The surface this nanobody covers on the polyhydroxyalkanoic acid system protein from Sphingomonadales is largely helical, with strands and loops alongside. All structures here are computed, and each outcome rests on a prediction model's score for the interface rather than on a measurement.

Target sequence: MATPTVIDIPHTLGRDEAIRRMERGVGKLASHIPGGAATVTHSWPSAERLALTVATMGVEVPCTVDAEDNRLRVTLHLPGMVSLMSGPIAAIVEKQGERLMLDDKADRTI

Starting nanobody: QVQLQESGGGLVQPGGSLRLSCAASGFTSDNYITYWVRQAPEKGLEWVSTIDWTGDRTYYKDSVKGRFTVSRDNAKNTLYLQMNSLKPEDAAQYYCAKTDFDEGLLRLLSGDLGYRGQGTQVTVSS

In silico complex, binder last:
Amino acid sequence: MATPTVIDIPHTLGRDEAIRRMERGVGKLASHIPGGAATVTHSWPSAERLALTVATMGVEVPCTVDAEDNRLRVTLHLPGMVSLMSGPIAAIVEKQGERLMLDDKADRTI
Amino acid sequence: QVQLQESGGGLVQPGGSLRLSCAASGFTSDNYITYWVRQAPEKGLEWVSTIDWTGDRTYYKDSVKGRFTVSRDNAKNTLYLQMNSLKPEDAAQYYCAKTDFDEGLLRLLSGDLGYRGQGTQVTVSS
């Protein structure tokens, strides 16, 4: 049984702002999914936990994102064949999560 | 037209070193995650190392940590993989790959590497 892939994304926003950013992030993810290639479902088992499932042909990837005062904890359950690509998957998730959390003040000039 | 071309493979003895290069051309942005994968005979593709688009972070499969170093020369649009202390189990066809950051997660989850080159062979024989 494969160990889940855990990614900790630091932030200084506090839990409530992190939750708001997670809400925006899941909306962007759902709106940018290529048609027919994959589906993403999500729910909020609690105020601070987002549950996602990404399903594509032949694989289903459950994950959770837990908001804490100074980090997000992302847990990915990559199935066997997909786990061979866990490195670049984790790297993408880490970078996208960091940009979502790190500093929207750097983008104020838009 | 985007292209990736790997080079630097060859035959080495166990414990030897090789440096792989991956030349990129035709890419108009740096919105890609760039990584090395390898494929041994009768095995699927296996991730080896990743470098982010800024070059600030490097990621390695556990079995190569401390032996392999990924790096990037932005002026030459070239990715490198320095492989030291090579073992027979490192023998494989090595590919560099780029996947678009905006689409990359879903591509990788569905088994699509994005762009990759033709590969370069690494052989380790005792």

Numbering is sequential along each chain and follows no antibody scheme. All mutations are in the binder, each made on the working design, the best so far.

## Candidate 1

What do F101I and S110A do in CDR3? They leave the score about level with the start, and neither is kept. Isoleucine retains the contact with target K95 and the backbone hydrogen bond to Q96 but loses I92, while A110 gains a contact with target M57.

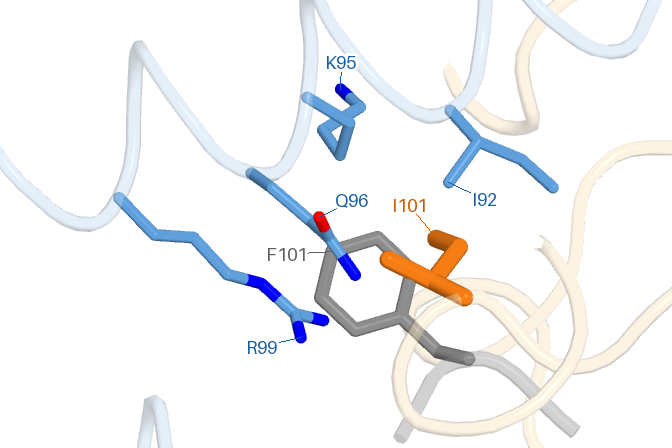
F101I beside target I92, K95, Q96 and R99, with the old side chain gray, the new one orange and target residues blue. Each close-up shows one of several predicted models, with close polar atoms joined by dashes; only those that persist from model to model count as bonds in the text.

## Candidate 2

How does W53D fare in CDR2? It is superior by the score and enters the working design. Tryptophan lay against target K95, whereas aspartate forms a salt bridge with it, suggesting that this lysine is better served by an opposite charge.

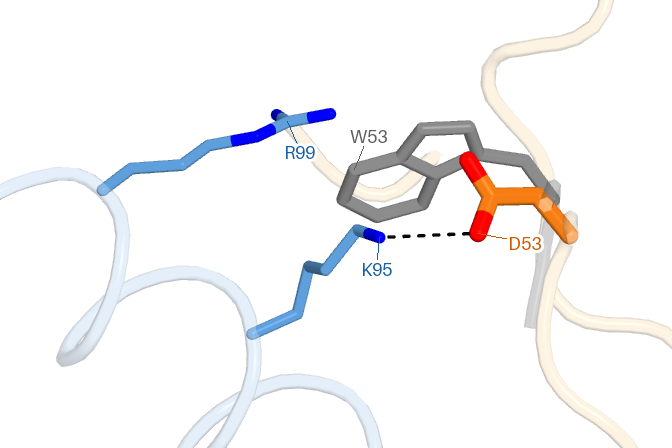
W53D beside target K95 and R99.

## Candidate 3

What if N31E adds an acid to CDR1 while D53W restores the tryptophan? By the score, the pair is inferior. E31 turns a hydrogen bond with target R99 into a salt bridge, but apparently this cannot repay the lost bridge to K95. The binder keeps D53.

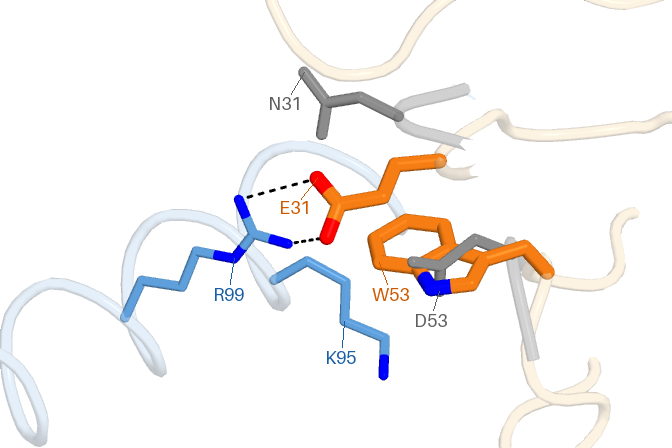
D53W and N31E near target K95 and R99.

## Candidate 4

Does L113N suit CDR3? The score rates it inferior. Leucine rests against target M85, which asparagine only grazes. A polar amide is probably a poor partner for that greasy side chain.

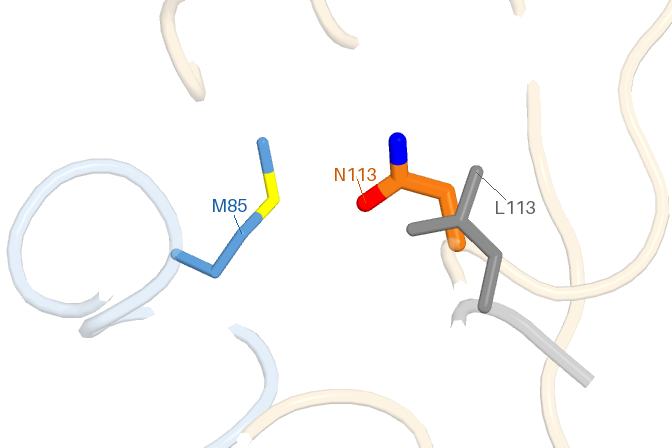
L113N beside target M85.

## Candidate 5

What comes of a larger side chain, L106F? The score is essentially unchanged, so leucine stays. Phenylalanine keeps target A38 and also reaches the target's I33 and V54, but the extra contact brings no evident benefit.

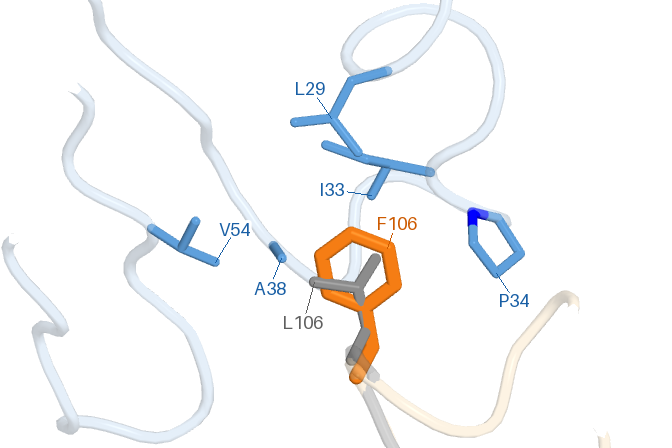
L106F among target L29, I33, P34, A38 and V54.

## Candidate 6

How does F101I do alongside L109Y? This candidate is far superior by the score, and both mutations carry forward. I101 again gives up target I92. Tyrosine keeps target V61 and trades T56 for V54 and I89, spanning strand and helix. Binder D52 and D53 also settle against target K95, and D53 gains a salt bridge to R99. The ring may fill a hydrophobic space better, though this candidate alone cannot divide the credit.

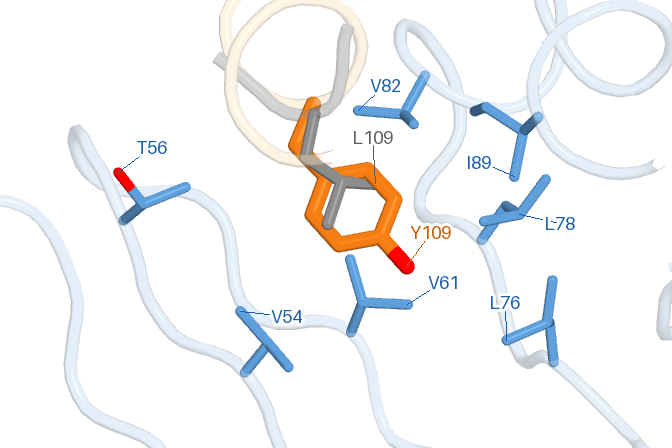
L109Y among target V54, T56, V61, L76, L78, V82 and I89.

## Candidate 7

What follows from T50A, R57G and T99I together? Superior by the score, the trio joins the working design. A50 loses faint contacts, and position 99 still only brushes target I92. Glycine gives up arginine's salt bridges to target E94 and E98 but removes a positive charge near K95. In the framework, E46 gains contact with target L84, and W47 hydrogen-bonds to L84 and S86. Less repulsion or closer seating could explain the shared gain.

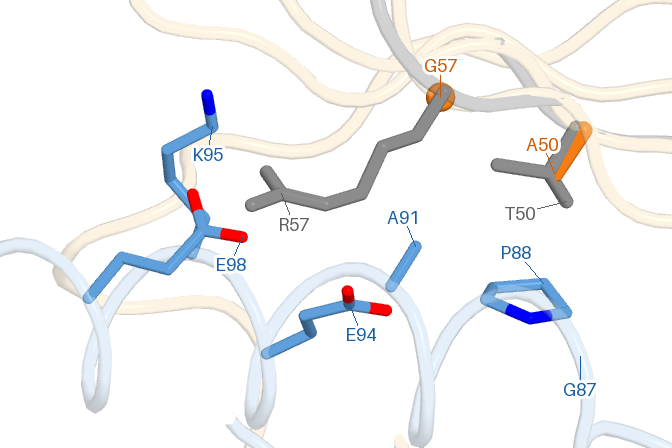
R57G and T50A near target G87, P88, A91, E94, K95 and E98.

## Candidate 8

Where do I33V, L106P and Y109L leave the binder? They make it inferior by the score. Valine preserves contact with target A91 and I92, proline shifts from the target's A38 to its I33 and P34, and L109 loses target V82 and I89. Thinner CDR3 packing is a plausible cause, though no mutation is isolated.

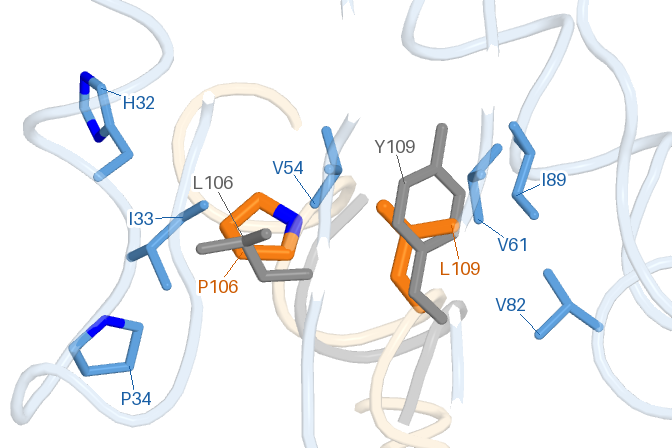
Y109L and L106P with target H32, I33, P34, V54, V61, V82 and I89.

## Candidate 9

What does a flexible, unbranched side chain bring in I101M? The result is far inferior by the score. Isoleucine lay against target K95 and R99, its backbone bonded to Q96. With methionine, the binder cannot be placed reliably, so contacts offer no explanation.

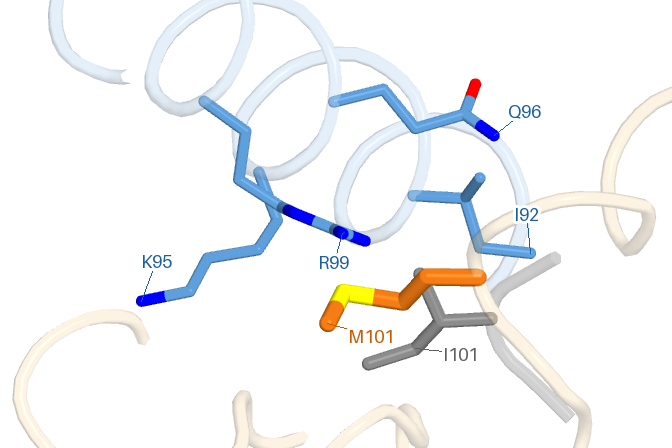
I101M with target I92, K95, Q96 and R99.

## Candidate 10

How does the binder take Y35V, D52N and Y59V? The score judges it far inferior, and it docks differently. Previously Y35 met target P88, D52 paired with K95, and Y59 engaged A91 and E94. Their replacements lie by target M81, G80 and L84 instead, suggesting that some or all of the originals help set the orientation.

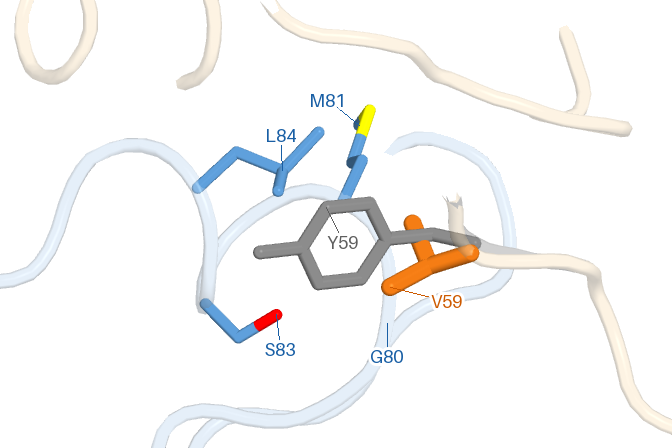
Y59V near target G80, M81, S83 and L84, with the old binder laid onto the new pose.

## Candidate 11

Does the reversion A50T matter? The two versions are comparable by the score, and alanine stays. Threonine skims target G87, P88 and A91, while some framework contacts with L84 and M85 disappear, so those seem dispensable.

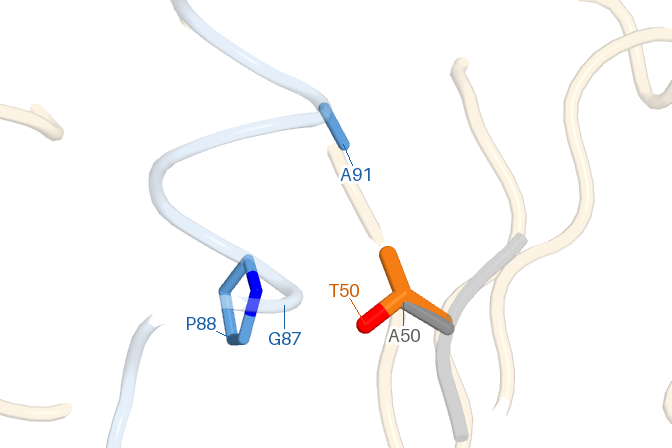
A50T beside target G87, P88 and A91.

## Candidate 12

What about Y59N, Y109L and L113N? Together they prove far inferior by the score. N59 loses the hydrogen bond to target E94, L109 retains only target V61, and N113 hardly reaches M85. Binder L105 and L108 lose helix contacts too, so the cost may be spread over several sites.

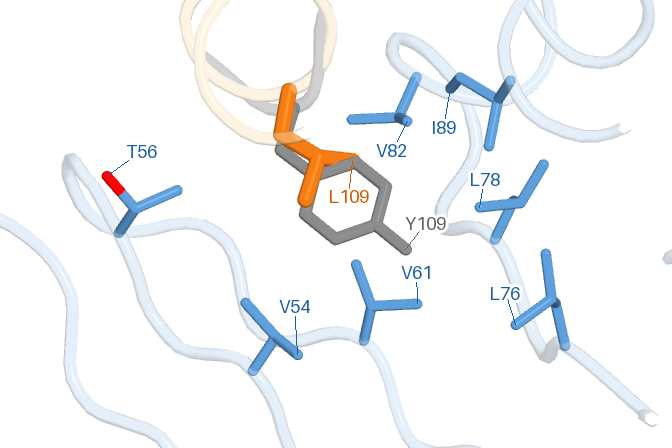
Y109L among target V54, T56, V61, L76, L78, V82 and I89.

## Candidate 13

How does CDR3 respond to I101V, G104D and L106A? By the score, this version is far inferior. V101 loses target R99, D104 finds no stable partner where glycine brushed I92, and A106 moves from target A38 to T56. Binder D53 also loses its bridge to R99. Reduced packing and a charge near a hydrophobic surface could both contribute.

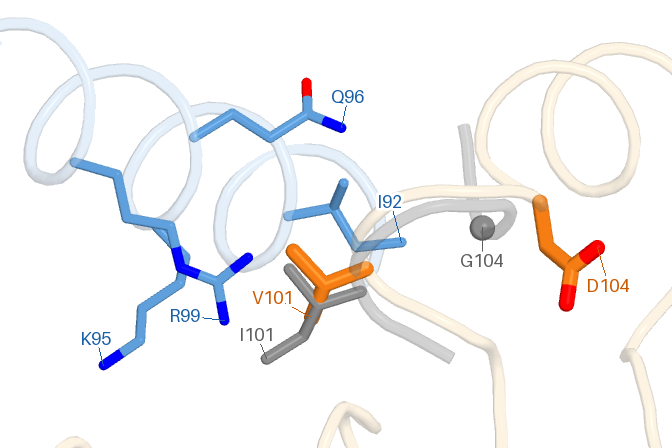
I101V and G104D near target I92, K95, Q96 and R99.

## Candidate 14

What is the effect of Y59I alone? It yields a far inferior design by the score. Isoleucine touches target A90 and A91 but has no hydroxyl for the hydrogen bond to E94, and binder D53 loses its bridge to R99. Hydrophobic contact alone appears insufficient here.

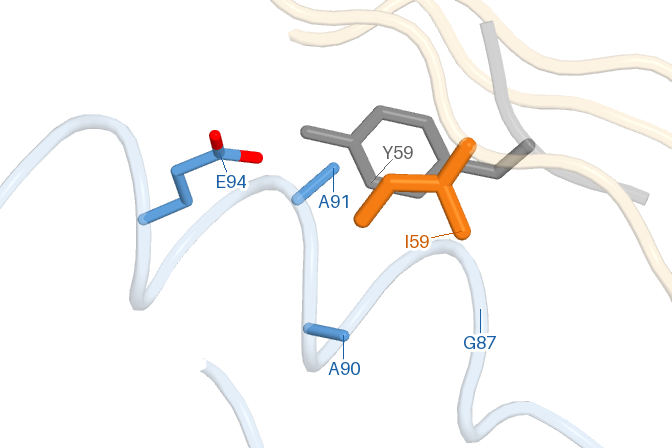
Y59I beside target G87, A90, A91 and E94.

## Candidate 15

What happens when A50T accompanies Y109L? The combination is inferior by the score. Leucine keeps target V61 but loses V54, V82 and I89. Since A50T alone made little difference, the missing tyrosine is the likely cause.

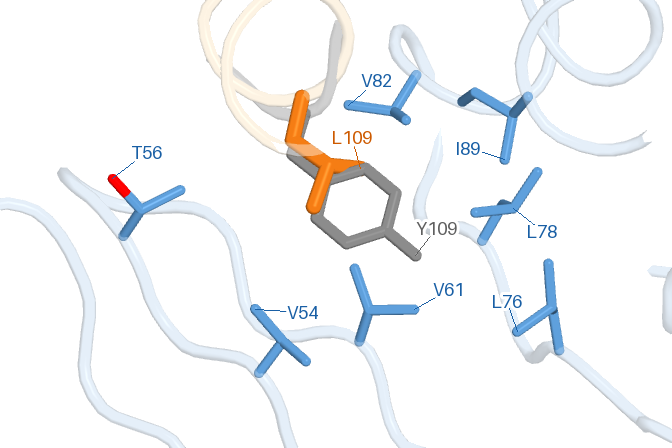
Y109L with target V54, T56, V61, L76, L78, V82 and I89.

## Candidate 16

How do I33V, I101V and Y109L combine? The score finds them far inferior. V33 keeps its partners, but V101 loses target R99, and L109 holds only T56 and V61. Binder D53 loses both salt bridges, which a new hydrogen bond from binder T54 to target K95 apparently cannot offset. The mutations' individual shares are unresolved.

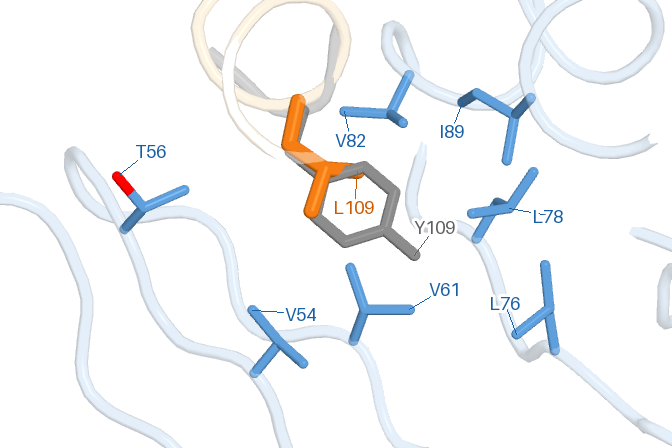
Y109L near target V54, T56, V61, L76, L78, V82 and I89.

## What the target wants

Candidate 7 is the best overall, far superior to the start by the score and with a confidently predicted interface. It carries T50A, W53D, R57G, T99I, F101I and L109Y.

Its sequence: QVQLQESGGGLVQPGGSLRLSCAASGFTSDNYITYWVRQAPEKGLEWVSAIDDTGDGTYYKDSVKGRFTVSRDNAKNTLYLQMNSLKPEDAAQYYCAKIDIDEGLLRLYSGDLGYRGQGTQVTVSS

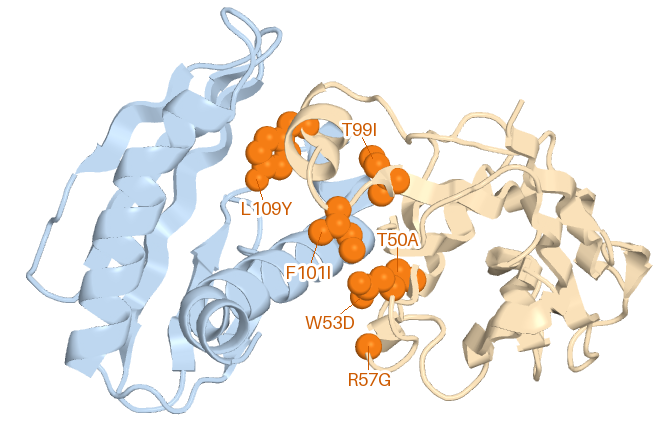
The whole final complex, with the target pale blue, the binder pale orange and side chains that differ from the start as orange spheres.

The predictions favor broad hydrophobic cover of the target's helical surface from M85 to V93, supplied by binder I33, Y35, V37, W47, L105, L108 and L113. They also favor two binder tyrosines: Y109, reaching from the target's strands to its helices, and Y59, lying on target A91 while hydrogen-bonding to E94. At the basic patch of target K95 and R99, the preferred arrangement is aspartates at binder positions 52 and 53, with isoleucine at 101.

Binder position 50 accepts alanine or threonine, and 106 accepts leucine or phenylalanine. The predictions argue against tryptophan at 53, isoleucine at 59, methionine at 101, leucine at 109 and asparagine at 113. Valine at 101 is suspect too, although it appears only alongside other mutations.